Biochemist: The target is the putative metal-dependent hydrolase YfiT from Planctomycetota, or possibly one domain of it: MDRALIDAYESAPAKLRAAAAGLTREELTARPGPGAWSILEVVSHIADSDAISIDRMKRIVTEDNPPLLYANETAYVARLFTHDQDLEDALTLLEVGRRQWARVLRRLPDDAFTRTGTHNRRGTVTLGMLVGDYIAHIDEHLTFIHGKRANLGKPV

The starting binder is a 122-residue nanobody: QVQLVESGGGLVQPGGSLRLSCAASGFTVSNRALTWVRQAPGKGPEWIAEIAVDGSINRDDSTKGRFTISRDNAKNTLYLQMTSLKPEDTALYYCTAGREHSFDLDIELAYRGPGTQVTVSS

Co-folded model of the target and the binder:
């Protein structure tokens, strides 16, 4: 794995913070249409997804090919009172969680990134694959957040 | 290219039954997690049920005694069998398929069909 990806992994949450900046509560909780989340729901989802991912990566490093269970992250958004949550809390959890985990990733030997887990939906995954996937996860959601901001008349 | 097309919706009386179909093309239904989601007017999307690649099923508690998800790999089709329908089940029902790189259920990033309307009314 290219170790420059660890820096990209740690710095990615700042892009999310910038994309969610300068919005009122009403704007943060506005759902733009059928099947679409609000910006607050997207940010909360990313924070939840990231906490799950860090647990998975810790288990891959500390166990031999552990089972990784599928998560219904959509149900988290739907059933955990997401519009009552605080944007700053979600962003802080994401930033601190990745900062702490990146500190560990930098200490790992190169062969640690080939260690595996078995995801019951995706099959065999490596630590290196997860680092890359969770960089991409933020970038993919950023595209949708930019669209939601445009719909609110507040593009970034 | 991935496409999903729902059918089988319509007007039904309370207590009635419907079977929704989701025809898939551009991928094999056994290779991705598949879900049914519904959205009533003025509400956010509501996850109903999911069938994972390994065939395991997860269902929302509010409908799990009445709604059954299944897939037919030979027809490349996902189904939702609905029974004991209530007026609160009135919604647009659509299926989703996870993206190839997707790790977990994230309906914001999933492929989805246009949906089929279910209306439960006397």
């Amino acid at each position: 794995m290219d170790r420059a990806l660890i820096d990209a992994y740690e710095s990615a949450p700042a892009k999310l913070r910038a994309a969610a900046a300068g919005l009122t509560r009403e704007e943060l909780t506005a759902r733009p249409g059928p099947g679409a989340w609000s910006i607050l729901e997207v940010v909360s989802h990313i924070a939840d997804s990231d906490a799950i991912s860090i647990d998975r990566m810790k288990r891959i490093v500390t166990e031999d090919n552990p089972p990784l269970l599928y998560a219904n992250e959509t149900a988290y958004v739907a059933r955990l009172f997401t519009h009552d949550q605080d944007l700053e809390d979600a962003l802080t959890l994401l930033e601190v969680g990745r900062r702490q985990w990146a500190r560990v990733l930098r200490r790992l030997p190169d062969d640690a990134f080939t260690r595996t887990g078995t995801h019951n939906r995706r099959g065999t995954v490596t630590l290196g694959m997860l680092v890359g996937d969770y960089i991409a996860h933020i970038d993919e959601h950023l595209t949708f957040i930019h669209g939601k901001r445009a719909n609110l008349g507040k593009p970034v | 290219q991935v496409q999903l097309v729902e059918s089988g919706g319509g007007l039904v009386q309370p207590g009635g039954s419907l079977r929704l179909s989701c025809a898939a093309s551009g991928f094999t239904v056994s290779n991705r997690a598949l879900t049914w989601v519904r959205q009533a007017p003025g509400k956010g999307p509501e996850w109903i049920a999911e069938i994972a690649v390994d065939g395991s099923i997860n269902r929302d508690d509010s409908t799990k005694g009445r709604f059954t998800i299944s897939r037919d790999n030979a027809k490349n089709t996902l189904y939702l069998q609905m029974t004991s329908l209530k007026p609160e089940d009135t919604a647009l029902y659509y299926c989703t398929a996870g993206r190839e790189h997707s790790f977990d259920l994230d309906i914001e990033l999933a492929y989805r069909g246009p949906g089929t309307q279910v209306t439960v009314s006397s």

Numbering is sequential along each chain, with no antibody scheme. What does the site look like?

Structural biologist: Every structure and binding outcome here comes from computation, not experiment. The site is largely helical. The binder's CDR3 runs along target residues Y70 to T74, reaches the target's histidine cluster of H45, H137 and H141, and extends to its W37 and F144. Target H119, R121 and R122 form another part of the site, and the binder's CDR2 and framework add contacts around CDR3. Each step is compared with the parent, the best design so far.

Biochemist: Is V53A + F103L a gain or a loss for binding?

Structural biologist: A predicted gain, and the pair goes into the parent. In CDR2, V53 only grazes target R121, and alanine has no steady contact. In CDR3, L103 keeps the backbone hydrogen bond to target H119 and still rests against H119 and R122, but gives up phenylalanine's contacts with target V125 and L130. Binder D104 also loses its hydrogen bond to H119. These losses don't explain the improvement, and neither substitution can be credited alone.

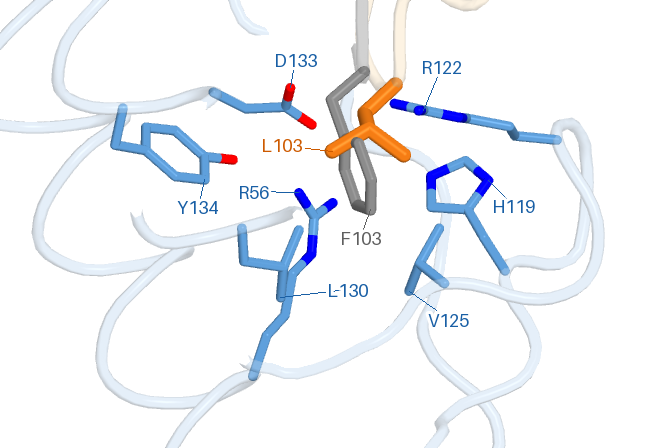
F103L is shown with the old side chain in gray, the new one in orange, and target residues including H119, R122, V125 and L130 in blue. Only one of the repeated predictions is pictured each time, with dashes for its possible hydrogen bonds; the description keeps to bonds found in a majority of the models.

Biochemist: What is your best estimate for L109S: does it strengthen, weaken or preserve binding?

Structural biologist: It weakens binding, by this prediction, so L109 stays. That CDR3 leucine lies against E140, H141 and F144 on a target helix, whereas serine reaches only F144. A small polar side chain probably covers too little of this surface.

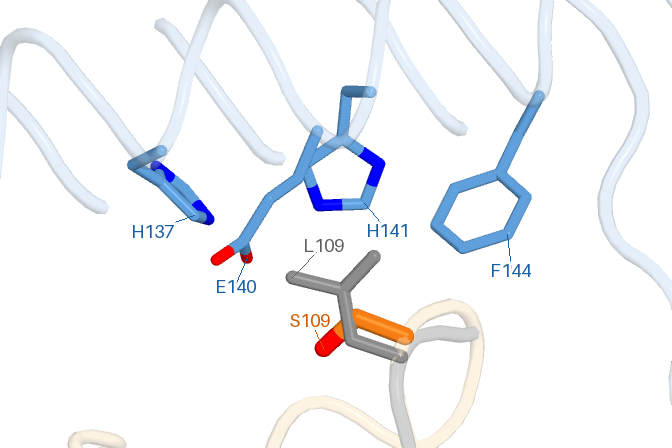
L109S is shown with target H137, E140, H141 and F144.

Biochemist: Is H101V + D106T good or bad news for binding?

Structural biologist: Bad news: predicted binding suffers badly, and the parent stands. In the parent's CDR3, H101 touches target R122 and bonds to it through the backbone, while D106 hydrogen-bonds to target H45, H137 and H141. The variant cannot be placed reliably on the target, so its contacts are unknown. Neutral, branched threonine may be a poor replacement for a carboxylate among histidines, but this pair doesn't separate the two effects.

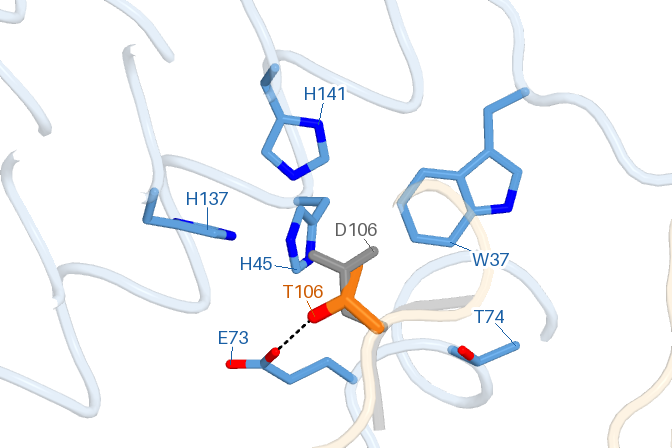
D106T is shown with target W37, H45, H137 and H141.

Biochemist: Is H101Q alone worth making?

Structural biologist: Not for binding, since little change is expected, and H101 stays. Glutamine only brushes target R122 and loses the backbone hydrogen bond, so that contact appears dispensable. This shifts suspicion toward D106T in the previous step, although valine at 101 need not behave like glutamine.

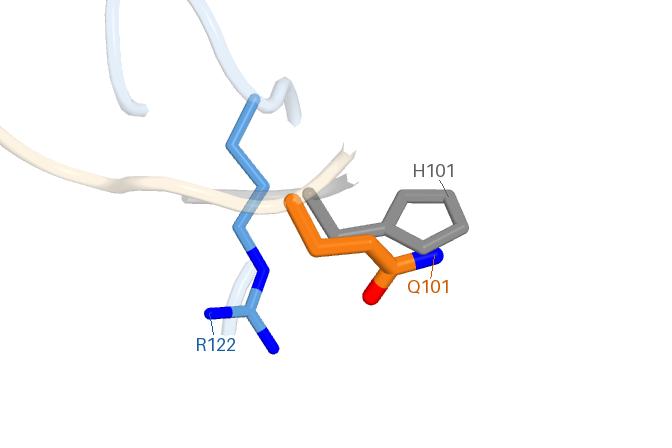
H101Q is shown with target R122.

Biochemist: Does L105F bind more tightly or more loosely than the parent?

Structural biologist: Neither; it is predicted to bind about as well, and leucine is retained. At this CDR3 position, both side chains lie against target Y70, N72 and T74, and both backbones hydrogen-bond to the backbone of target A71, E73 and T74. A framework contact between binder Y94 and target G35 disappears. Much of the grip here seems to come from the main chain, with the ring adding nothing evident.

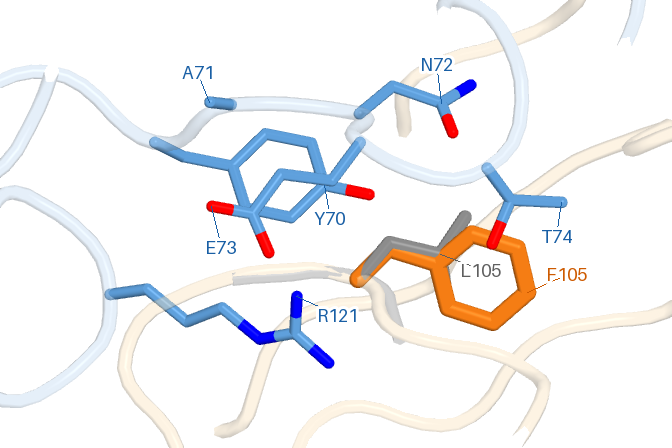
L105F is shown with target Y70 through T74 and R121.

Biochemist: Would you call E50D a gain or a loss?

Structural biologist: Seemingly a wash, as modelled, so E50 remains. This CDR2 glutamate touches and hydrogen-bonds to target Y70 and forms a salt bridge with target R121. The shorter aspartate hardly reaches Y70 and makes neither bond. Those polar contacts may bring little net benefit, because forming them means giving up interactions with water.

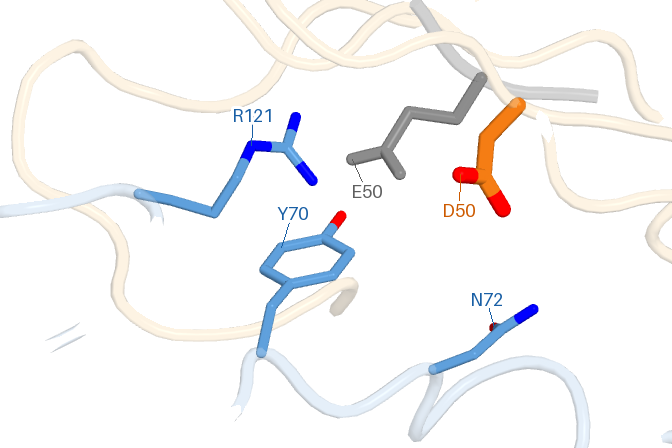
E50D is shown with target Y70, N72 and R121.

Biochemist: Do you estimate that A52F strengthens, weakens or preserves binding?

Structural biologist: It greatly strengthens predicted binding, and F52 joins the parent. Alanine at this CDR2 position touches only target R121, while phenylalanine meets both R121 and Y70. A broad ring suits an aromatic neighbour and the flat end of an arginine, and probably fills space that alanine leaves open. The gain comes even though binder E50 loses its salt bridge with R121.

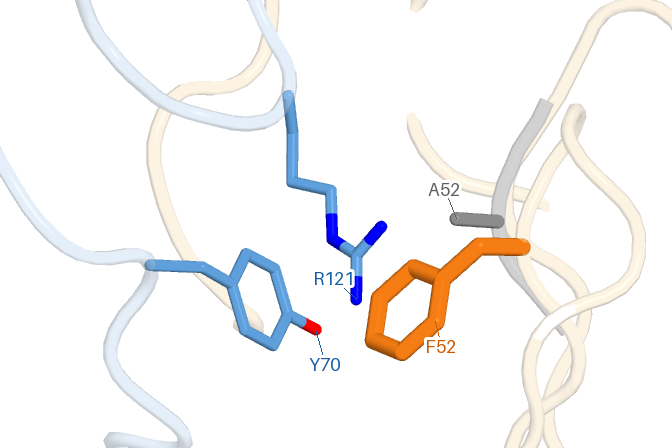
A52F is shown with target Y70 and R121.

Biochemist: What about G98P, good news or bad?

Structural biologist: Good news: computed binding rises, and P98 is carried forward. Neither residue makes steady contact with the target, so the effect is presumably indirect. Proline restricts a backbone that glycine leaves flexible, and may hold CDR3 in a suitable shape. Binder E100 gains a backbone hydrogen bond to target R122, and binder H101 a hydrogen bond to target E140. In the framework, P45 trades target G35 for A36, and Q39 lets go of target P34 and G35.

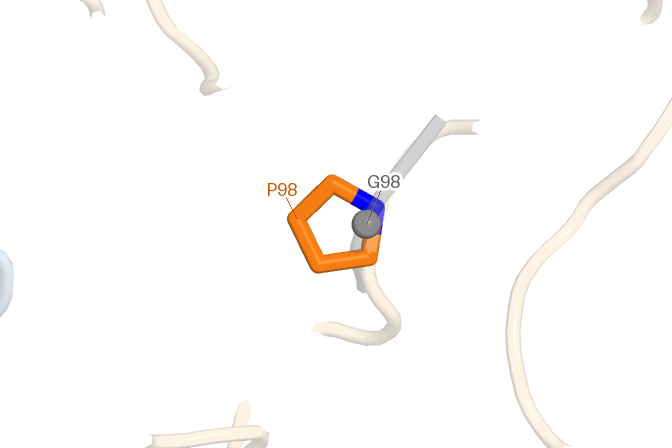
G98P is shown with no target residue close enough to be drawn.

Biochemist: Consider L103I. Is it worth it?

Structural biologist: Probably not; binding is predicted to fall, so L103 stays. Isoleucine keeps leucine's contacts with target H119 and R122 and even adds target D133. However, binder H101 loses its bond to target E140, binder E108 leaves target G35, and framework Q39 and P45 return to their earlier contacts. Branching next to the backbone may nudge the loop, at a cost the added contact cannot repay.

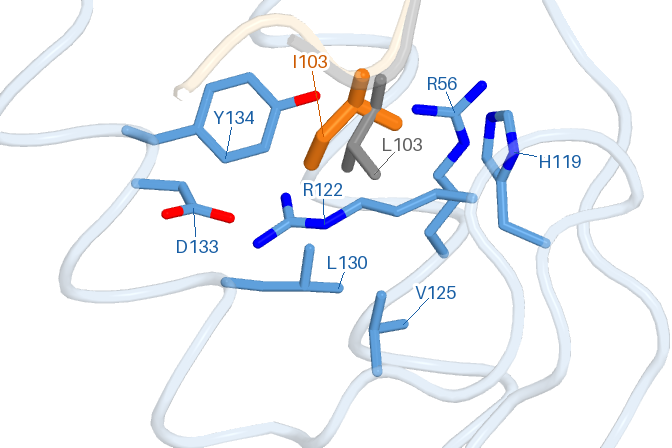
L103I is shown with target H119, R122, V125, L130 and D133.

Biochemist: Does I107P hold the target more tightly or more loosely than the parent?

Structural biologist: Far more loosely, in the prediction, and it is dropped. Both residues sit against target W37 and T74, but isoleucine also makes a backbone hydrogen bond to T74. Proline has no amide hydrogen to donate, and its ring may distort this part of CDR3. In CDR2, D54 and S56 also lose their salt bridge and hydrogen bond to target R121. New contacts, such as binder L103 with target L130, apparently don't compensate.

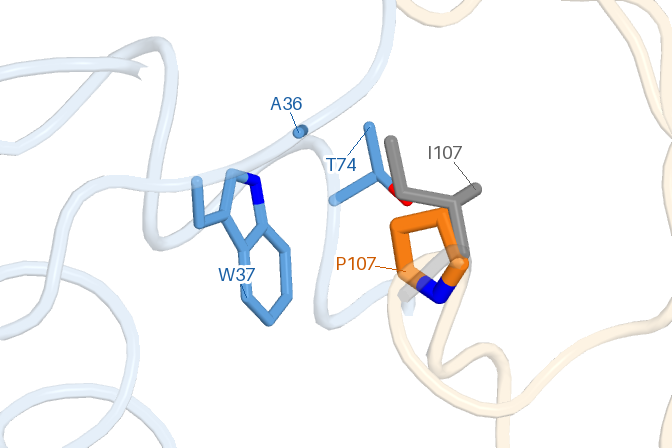
I107P is shown with target A36, W37 and T74.

Biochemist: Is S56N + L105W a gain or a loss, in your view?

Structural biologist: A large predicted loss, leaving the parent unchanged. Binder S56 hydrogen-bonds to target R121, whereas asparagine finds no steady partner. W105 keeps leucine's backbone bonds and spreads onto target Y70 and R121. Binder E50 regains its salt bridge to R121, but framework P45 loses target A36 and W37, and framework W47 loses target N72. The bulky indole may crowd this region and tilt the binder, though either substitution could be responsible.

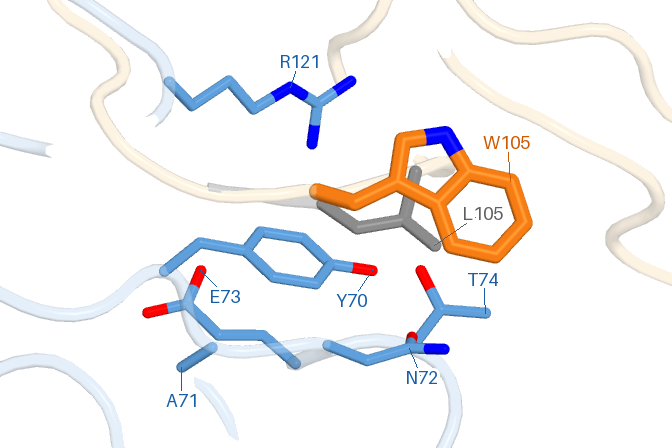
L105W is shown with target Y70, N72, T74 and R121.

Biochemist: Does E50D + L105S strengthen, weaken or preserve binding?

Structural biologist: It weakens it, by the computed estimate, and neither is kept. D50 loses glutamate's hydrogen bond to target Y70 and only skims Y70 and N72. S105 still touches target N72 and hydrogen-bonds to T74, but the pairing of the two backbones survives only at target A71. Binder E100 and S102 also lose their backbone bonds to target R122. Since E50D alone is neutral, serine is the likelier cause, perhaps because a larger side chain seats the backbone. That neutral result comes from an earlier parent, though.

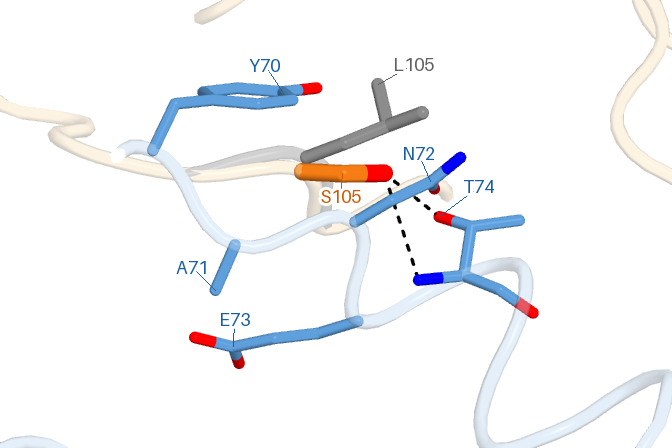
L105S is shown with target Y70, A71, N72, E73 and T74.

Biochemist: Is L105S + L109P good or bad news?

Structural biologist: Bad news: binding is expected to suffer severely, and the parent stays. No dependable bound arrangement emerges, so I can only say what is at stake: L105's fit along target A71 to T74, and L109's cover over target E140, H141 and F144. Replacing both leucines may loosen both patches, with proline also constraining the backbone, but their shares can't be separated.

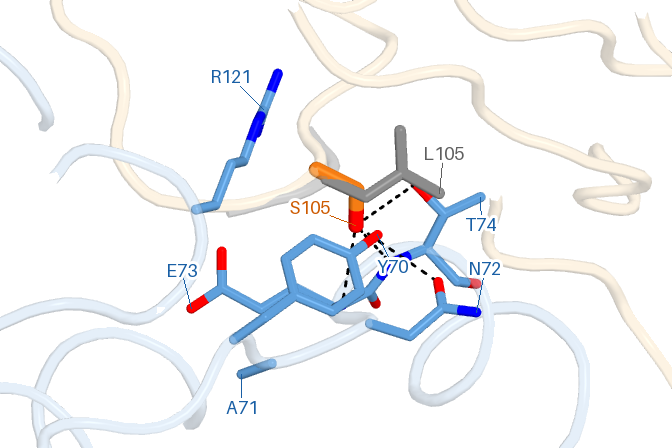
L105S is shown with target Y70 through T74 and R121.

Biochemist: Would F52Y be worth making?

Structural biologist: Probably not; binding is predicted to fall sharply, so F52 stays. Tyrosine keeps the contact with target Y70 but loses R121. Framework contacts shift around target P34 to A36, and binder E108 leaves target G35. The only chemical addition is a hydroxyl, which suggests that the ring's tip has little room, or no partner for a polar group.

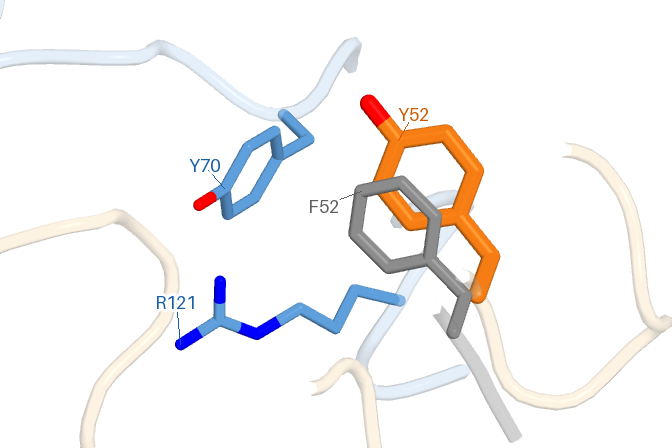
F52Y is shown with target Y70 and R121.

Biochemist: Does D106L + E108T bind more tightly or more loosely than the parent?

Structural biologist: Far more loosely, as predicted, and the pair is set aside. In the parent, D106 bonds to the target's histidine cluster. Binder E108 lies against target G35, W37, H141 and F144, hydrogen-bonds to H141 and forms a salt bridge with target K148. The variant's placement is too uncertain to read. Leucine's side chain cannot hydrogen-bond, and threonine lacks glutamate's reach and charge, so losing both carboxylates is a plausible cause, with neither tested alone.

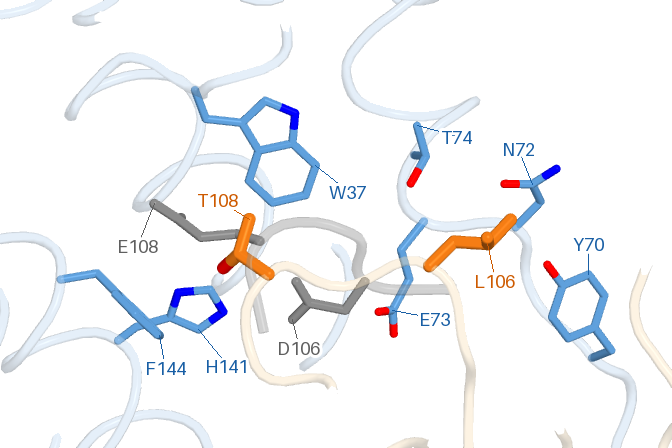
D106L + E108T is shown with target W37, E73, T74, H141 and F144.

Biochemist: Which design ranks best overall?

Structural biologist: The one carrying A52F + V53A + G98P + F103L. It is predicted to bind far better than the start, and its interface is modelled with confidence: QVQLVESGGGLVQPGGSLRLSCAASGFTVSNRALTWVRQAPGKGPEWIAEIFADGSINRDDSTKGRFTISRDNAKNTLYLQMTSLKPEDTALYYCTAPREHSLDLDIELAYRGPGTQVTVSS

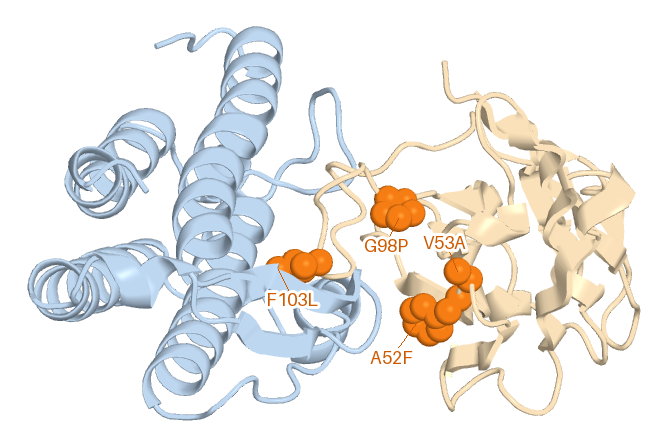
The whole final complex is shown with the target in pale blue, the binder in pale orange and the side chains that differ from the start as orange spheres.

Biochemist: So what does this target want from a binder?

Structural biologist: The predictions favor a CDR3 whose backbone pairs with target A71, E73 and T74, supported by leucine or phenylalanine at 105 and by I107 with its backbone hydrogen bond intact. They favor hydrophobic L109 against the target helix, leucine over isoleucine at 103, and proline at 98, probably for loop shape. They also favor keeping acidic D106 and E108 facing the target's histidines and K148, although that evidence comes from paired substitutions.

In CDR2, the clearest preference is phenylalanine at 52, against target Y70 and R121. Binder positions 50 and 101 look more forgiving, accepting aspartate and glutamine respectively in an earlier parent. The predictions argue against tyrosine at 52, proline at 107 and serine at 109 and, less certainly, against serine or tryptophan at 105, asparagine at 56 and proline at 109.